User: What is the target, and where does the binder sit?

Expert: It is a Ruegeria protein with an AraC/XylS-type helix-turn-helix domain. The site spans several helices and adjoining loops, mixing hydrophobic and acidic side chains.

User: Here is the target: MPGQNAERRVDIVALTDVVDALVRDGRATIQSVAKEMGMSSRSLQRYLAVSGFTFSDIRNQAVNHAAMTMLTHSELSIAAVSKRLGYNNPSSFTRAFVRWNGATPGIYRRQMLKKKS

And here is the starting minibinder, 65 residues long: MRRRRRRRLSRREARLALRFLREFRDVIREVPSGDLEEIRRAVAERTSDLEGGAAFYDWLERLSA

Predicted starting complex, target first:
Amino acid sequence: MPGQNAERRVDIVALTDVVDALVRDGRATIQSVAKEMGMSSRSLQRYLAVSGFTFSDIRNQAVNHAAMTMLTHSELSIAAVSKRLGYNNPSSFTRAFVRWNGATPGIYRRQMLKKKS
Amino acid sequence: MRRRRRRRLSRREARLALRFLREFRDVIREVPSGDLEEIRRAVAERTSDLEGGAAFYDWLERLSA
């Protein structure tokens, strides 16, 4: 038997790539991701239900990755990073970032710049 | 036993598996067959992160079941 039906599984790598791109504009939704994947929203929702991941899990990790990159590879203010990622206010972004990384965005940036010295 | 094998991961397992997937996405994409066991092997050859690996491989097995 074919080990895994690669053509029948959603390409999970492609999915994470699409989500990564869309979070940078604050626009990652099931609808927009499904459109970029060339599939219906229903089909994507069914795949996610089987995969063991929630859309929120995938999106939050993509947002965190984008945030870490912006903090270390740009001079954007914390407020600008928050706004780029689609947060209504910097406090919501900061709470999420602390939850994910154990440090505030400002401390994280400072720590990463110190490692470069 | 088999009815105990759920497709749901704990939230911690899901985060570890996604982190692993994201880190090795280029390696995974280059597996010619798309075979999950070949993906597992290719990734295991490139990292010593046993905890992240275990979560990721458990996820792969659930998708194949």

How is each mutant judged?

Expert: Every structure and outcome here is computed by structure prediction, not measured. Each mutant is compared with the parent sequence, the best design so far, and replaces it only if predicted to be better. Mutations are always in the binder, and target residues are identified as such.

User: Does the Ile28Leu mutant still hold onto the target as well as before?

Expert: No, it is predicted to hold on less well. Ile28, in the binder's first helix, rests against target Val13. The mutant cannot be placed reliably, so leucine's contacts are unknown. Its different branching may fit poorly in this background, and Ile28 stays.

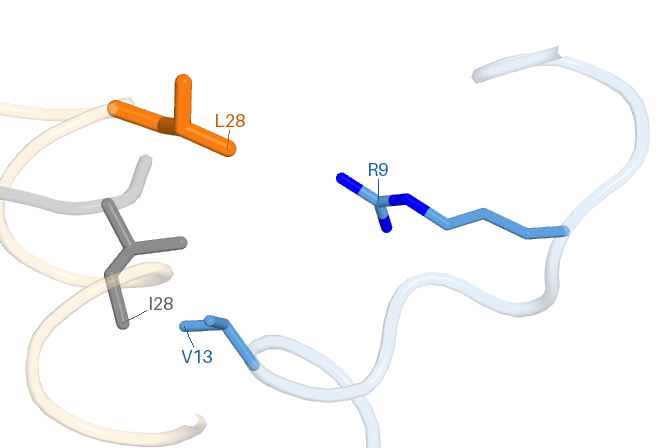
Ile28Leu overlaid on the parent's pose near target Arg9 and Val13, with the old side chain gray, the new one orange and target residues blue. Only one of the repeated predictions is pictured each time, with dashes for its possible hydrogen bonds; the text goes by what most predictions agree on, which may be fewer bonds.

User: Does Gly34Pro strengthen the binder's hold?

Expert: No, predicted binding stays roughly where it was. The loop glycine grazes target Ala6 and Arg9, while proline packs against target Asn5 and Ala6. Elsewhere, binder Ala14 gains contact with target Asp57, but a hydrogen bond to target Gln61 and packing against target Ala62 disappear. These changes may cancel, and Gly34 is kept.

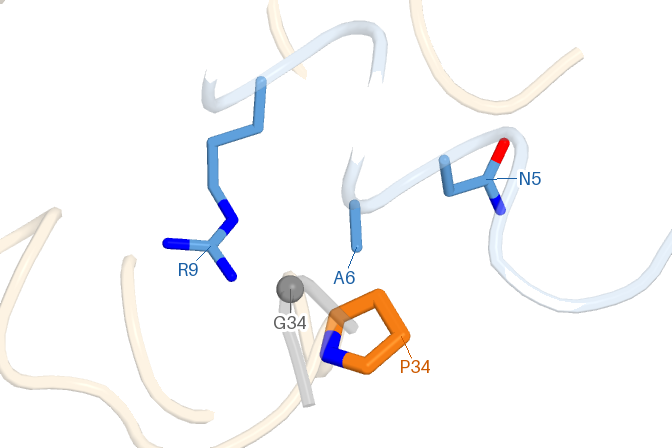
Gly34Pro with target Asn5, Ala6 and Arg9.

User: True or false: Ser64Tyr would outperform the parent sequence in binding the target.

Expert: False, the two are predicted to tie, so Ser64 remains. This third-helix serine has no lasting target contact, and tyrosine only brushes target Arg9 and Ile12. Binder Leu63 trades target Ser51 for Ile12, suggesting that the ring rearranges contacts more than it adds them.

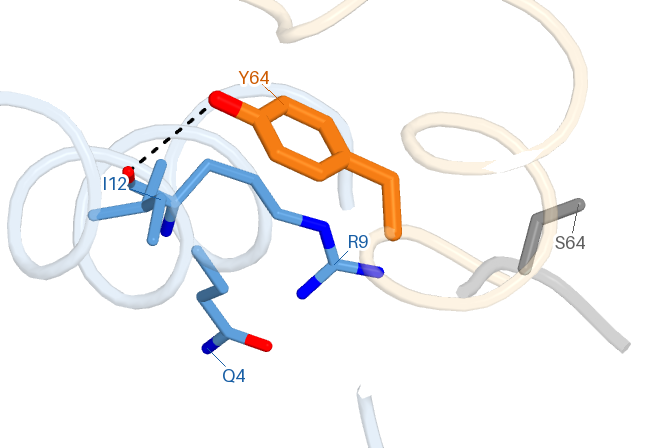
Ser64Tyr with target Gln4, Arg9 and Ile12.

User: Does the Leu21Ile mutant hold on as well as before?

Expert: Yes, and it is predicted to hold even better. In the first helix, Leu21 lies against target Ile12 and Thr16, whereas isoleucine meets target Ile12 and Phe53. Branching nearer the backbone may suit this hydrophobic patch, exchanging a partly polar neighbor for an aromatic one. Leu21Ile joins the parent sequence.

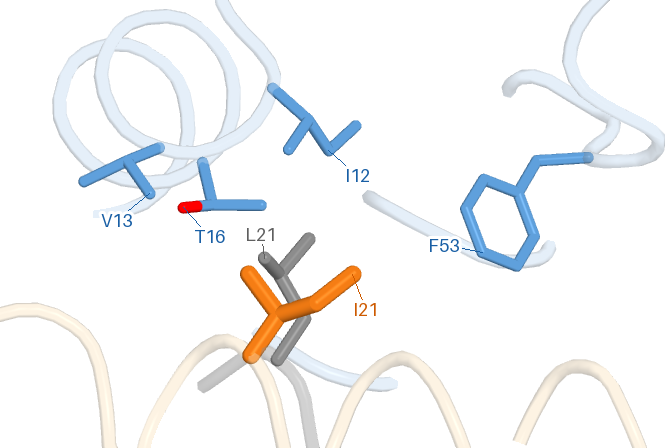
Leu21Ile with target Ile12, Val13, Thr16 and Phe53.

User: Does Arg8Met/Arg25Leu/Arg29Lys/Leu63Met strengthen binding?

Expert: No, predicted binding gets far weaker, and the set is dropped. Binder Arg25 and Arg29, in the first helix, lie against target Val13 and form salt bridges with target Asp17. Binder Leu63 touches target Arg9 and Ser51, while the binder's loop residue Arg8 has no stable partner. The mutant has no dependable placement. Removing position 25's positive charge beside an aspartate is a plausible cause, but no mutation is isolated.

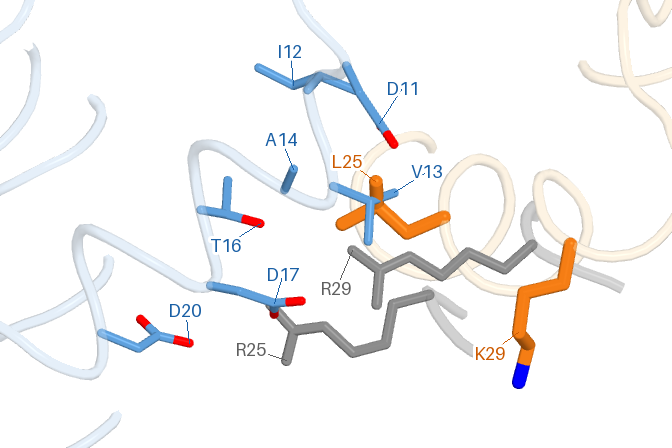
Arg25Leu/Arg29Lys overlaid on the parent's pose, with target residues including Val13, Asp17 and Asp20.

User: True or false: Leu9Phe/Leu36Val/Trp59Tyr would outperform the parent sequence.

Expert: True, it is predicted to, and all three carry forward. At loop position 9, phenylalanine keeps leucine's packing against target Gly52 and Phe53 and adds a backbone-to-backbone hydrogen bond with that glycine. In the third helix, Tyr59 covers target Ile12 and Phe53 as tryptophan does. It gives up a hydrogen bond to target Ser51's backbone, packs against that serine instead, and hydrogen-bonds to target Tyr47. Position 36, in the second helix, stays off the interface. Either new bond could help, but the credit cannot be divided.

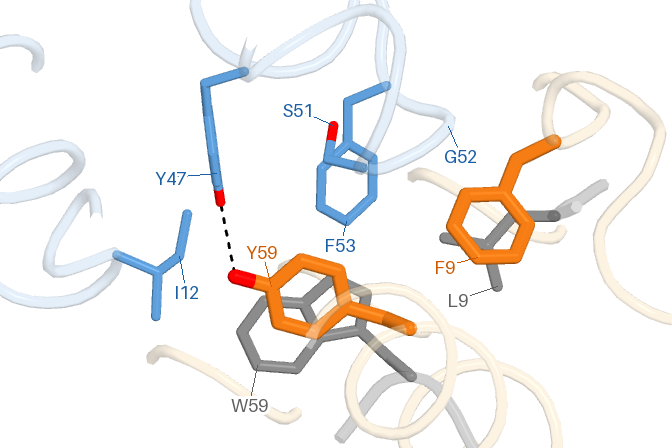
Leu9Phe/Trp59Tyr with target Ile12, Tyr47, Ser51, Gly52 and Phe53.

User: With Pro32Ala, does the binder still hold on as well?

Expert: No, it is expected to hold less well, so Pro32 stays. Neither residue at this loop position steadily touches the target, so contacts do not explain the result. Proline's rigidity may help shape the loop.

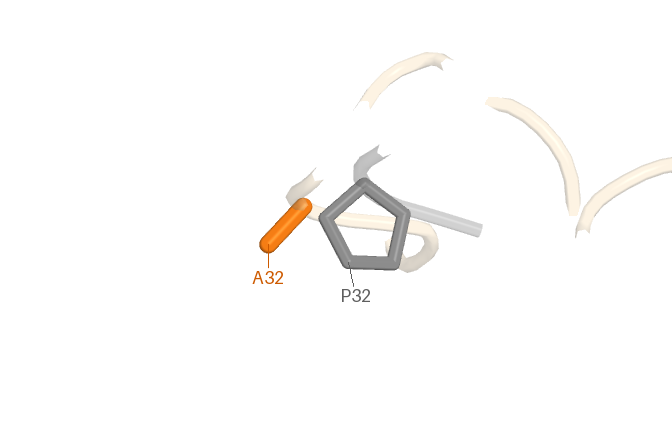
Pro32Ala, with no target residue close enough to draw.

User: Does Leu63Val strengthen the hold?

Expert: Yes, it strengthens predicted binding and enters the parent sequence. Both side chains sit in the third helix against target Tyr47 and Ser51. The unchanged partners leave the gain unexplained, though the more compact valine may fit there more easily.

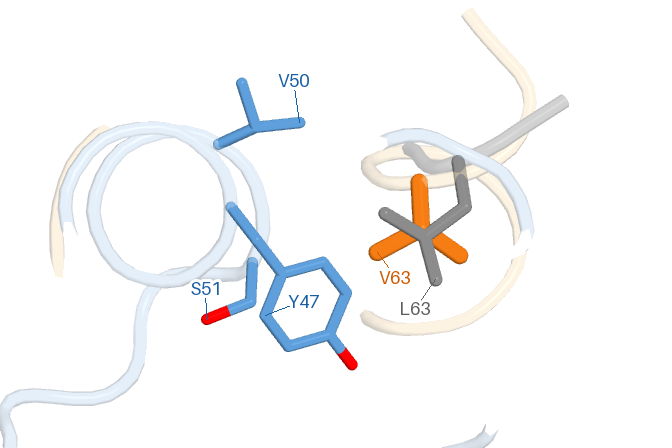
Leu63Val with target Tyr47, Val50 and Ser51.

User: True or false: Arg15Met would bind better than the parent sequence.

Expert: False, it is predicted to underperform by a wide margin, and Arg15 is retained. This first-helix arginine only skims target Gln61, and methionine only skims target Gln61 and Trp100. Such faint contacts do not account for the drop. Losing a positive charge near an acidic surface is one possibility.

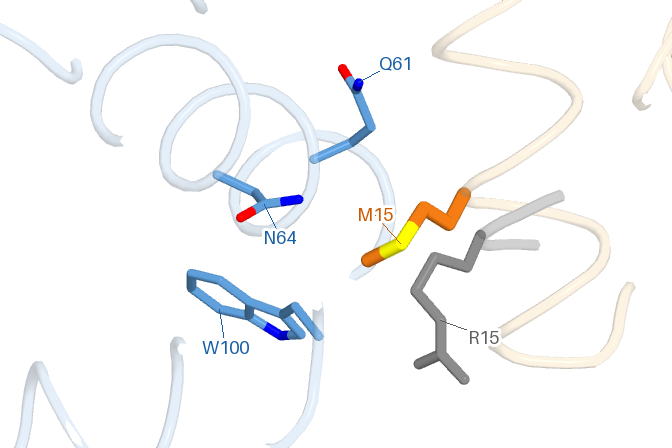
Arg15Met with target Gln61, Asn64 and Trp100.

User: Does the Arg25Lys mutant still hold the target as well?

Expert: Yes, just as well in the prediction. From the first helix, lysine reproduces arginine's packing against target Val13 and its salt bridge with target Asp17, suggesting that either long, positive side chain serves. With no gain, Arg25 stays.

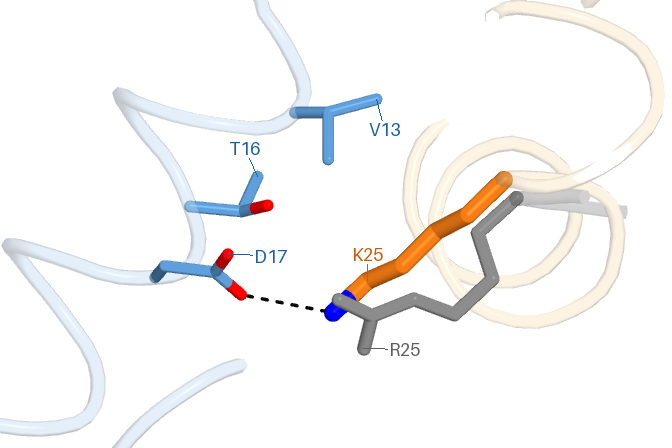
Arg25Lys with target Val13, Thr16 and Asp17.

User: Does Phe9Met/Ile28Leu/Ala44Ser/Ser48Asp tighten the binder's hold?

Expert: Yes, modelled binding strengthens, and this becomes the parent sequence. Met9 keeps the packing against target Gly52 and Phe53 without the backbone hydrogen bond, and Leu28 touches target Val13 as isoleucine does. Positions 44, in the second helix, and 48, in a loop, have no steady target partner before or after. Binder Arg29 regains its salt bridge with target Asp17, and binder Arg62 now meets target Ser51. No single mutation can be credited, but since Ile28Leu alone fares worse in the starting design, its effect may depend on context or be outweighed here.

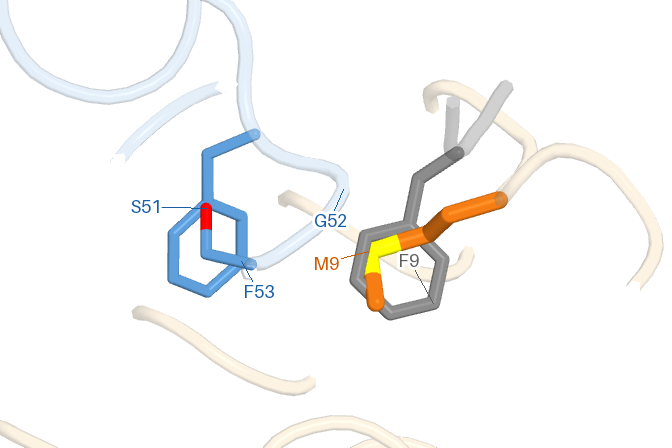
Phe9Met with target Ser51, Gly52 and Phe53.

User: True or false: Arg19Asn would outperform the parent sequence.

Expert: False, the prediction is a tie, and Arg19 remains. This first-helix arginine hardly reaches target Gln61, while asparagine hydrogen-bonds to it. The new bond may merely replace bonds to water or offset the lost charge.

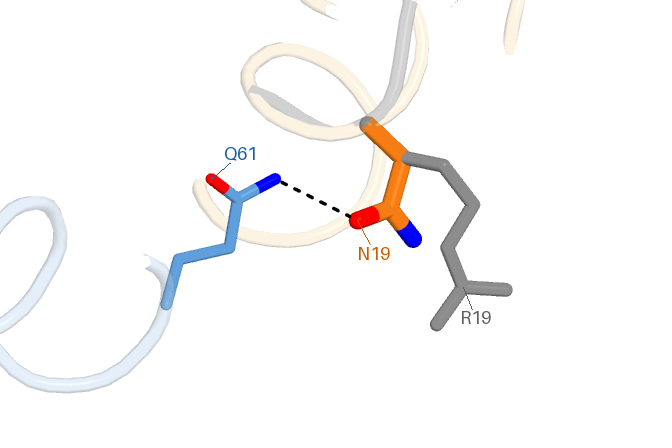
Arg19Asn with target Gln61.

User: Does Arg11Lys/Pro32Glu/Tyr59Phe/Arg62Ser hold on as well as before?

Expert: No, its predicted hold is weaker, so none is kept. In the first helix, Lys11 preserves the salt bridge with target Asp57 but loses arginine's packing there and its hydrogen bond to target Gly52's backbone. Phe59 packs like tyrosine but lacks the hydroxyl that bonds to target Tyr47. In the third helix, Ser62 loses target Ser51 and just grazes target Val50. Position 32 still makes no steady contact, although replacing its proline with alanine is also unfavorable. Any of these could contribute.

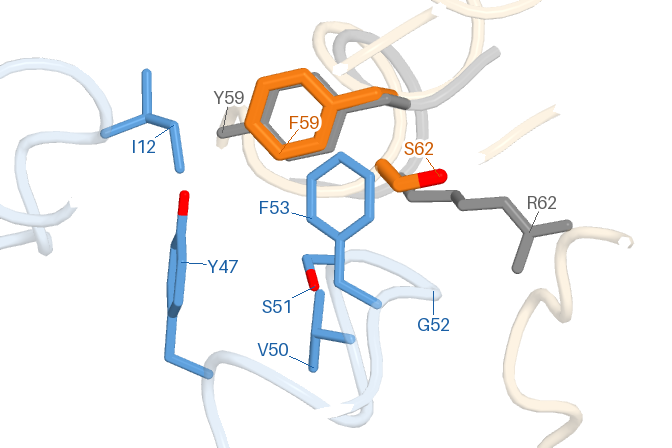
Tyr59Phe/Arg62Ser with target Ile12, Tyr47, Val50, Ser51, Gly52 and Phe53.

User: Does Leu28Ala strengthen binding?

Expert: No, computed binding gets much weaker, and Leu28 stays. Leucine reaches target Val13, but alanine does not, and the binder shifts. Binder Ile21 leaves target Phe53 for Val13 and Thr16, while binder Met9 and Ala14 lose target Gly52 and Asp57, respectively. Hydrophobic bulk here appears to keep the first helix in register.

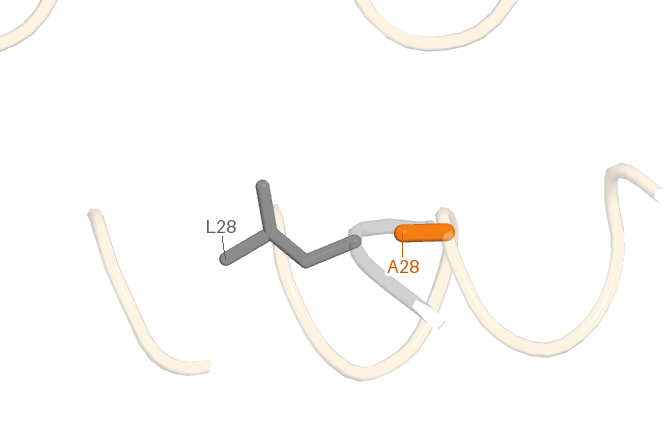
Leu28Ala with the old binder overlaid on the new pose and no target residue close enough to draw.

User: True or false: Ala14Glu/Ala17Gly/Arg62Glu would outperform the parent sequence.

Expert: False, it is predicted to do far worse and is discarded. Both first-helix alanines sit against target Phe53, Ala14 also meets target Asp57, and binder Arg62 rests on target Ser51. No trustworthy pose emerges for the mutant. Glutamate at 14 could crowd the ring and repel the aspartate, glycine could loosen the helix, and position 62 reverses charge, but these effects cannot be separated.

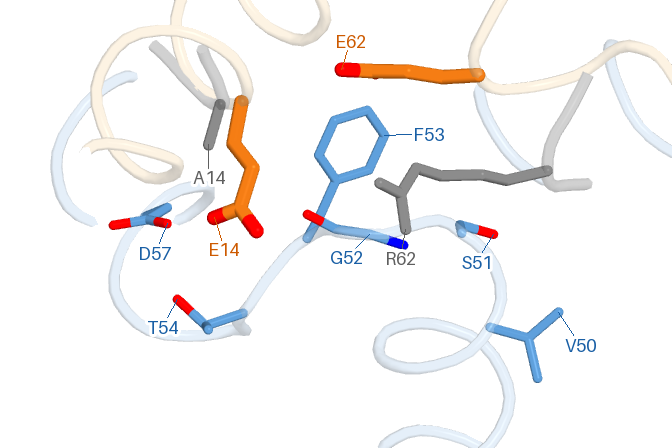
Ala14Glu/Arg62Glu with target Val50, Ser51, Gly52, Phe53, Thr54 and Asp57.

User: Does the Met9Asp/Arg62Ile/Val63Thr mutant still hold on as well?

Expert: No, it is predicted to hold far less well, and the parent sequence stands. Asp9 loses methionine's contacts with target Gly52 and Phe53, Ile62 loses target Ser51, and Thr63 keeps that serine but loses target Tyr47. Binder Ala14 and Leu18 also part from target Asp57 and Gln61, respectively. Putting charged or polar groups beside aromatic rings probably costs packing, though each mutation's share is unknown.

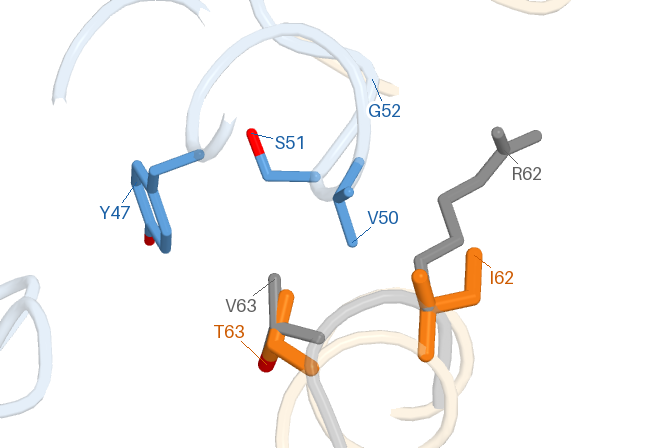
Arg62Ile/Val63Thr with target Tyr47, Val50, Ser51 and Gly52.

User: Which design is best overall?

Expert: The one carrying Leu9Met/Leu21Ile/Ile28Leu/Leu36Val/Ala44Ser/Ser48Asp/Trp59Tyr/Leu63Val. It is predicted to bind far better than the start, with a confidently modelled interface.

Its sequence is: MRRRRRRRMSRREARLALRFIREFRDVLREVPSGDVEEIRRAVSERTDDLEGGAAFYDYLERVSA

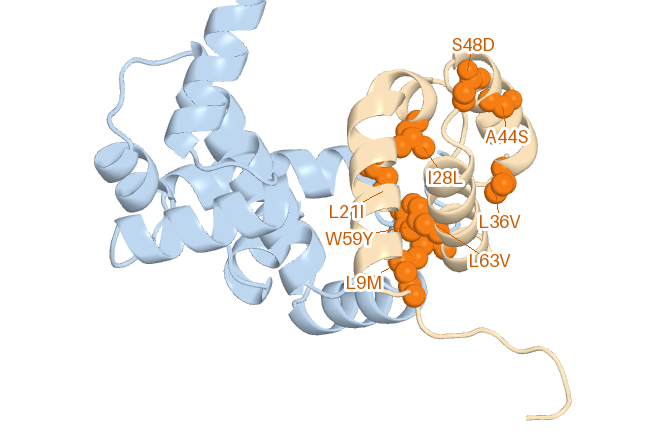
The final complex, with the target pale blue, the binder pale orange and side chains that differ from the start as orange spheres.

User: What does this target want from a binder?

Expert: The predictions favor hydrophobic cover over target Phe53 and Ile12. The binder supplies it with methionine or phenylalanine at 9, small alanines at 14 and 17, leucine at 18 and isoleucine at 21. Binder Tyr59 adds a ring and a hydrogen bond to target Tyr47, with compact Val63 alongside and Arg62 against target Ser51. Position 28 needs enough hydrophobic bulk to reach target Val13.

Around that patch, they favor positive side chains facing the acids: binder Arg11 with target Asp57, binder Arg22 with target Asp20, and binder Arg25 and Arg29 with target Asp17. Lysine serves equally at 25.

They disfavor alanine at 28 or 32 and methionine at 15, even though Pro32 and Arg15 make little or no target contact. Less certainly, because the evidence comes from combined mutations, they argue against acids at 9 or 14, an uncharged residue at 25, and removing the hydroxyl at 59 or the arginine at 62.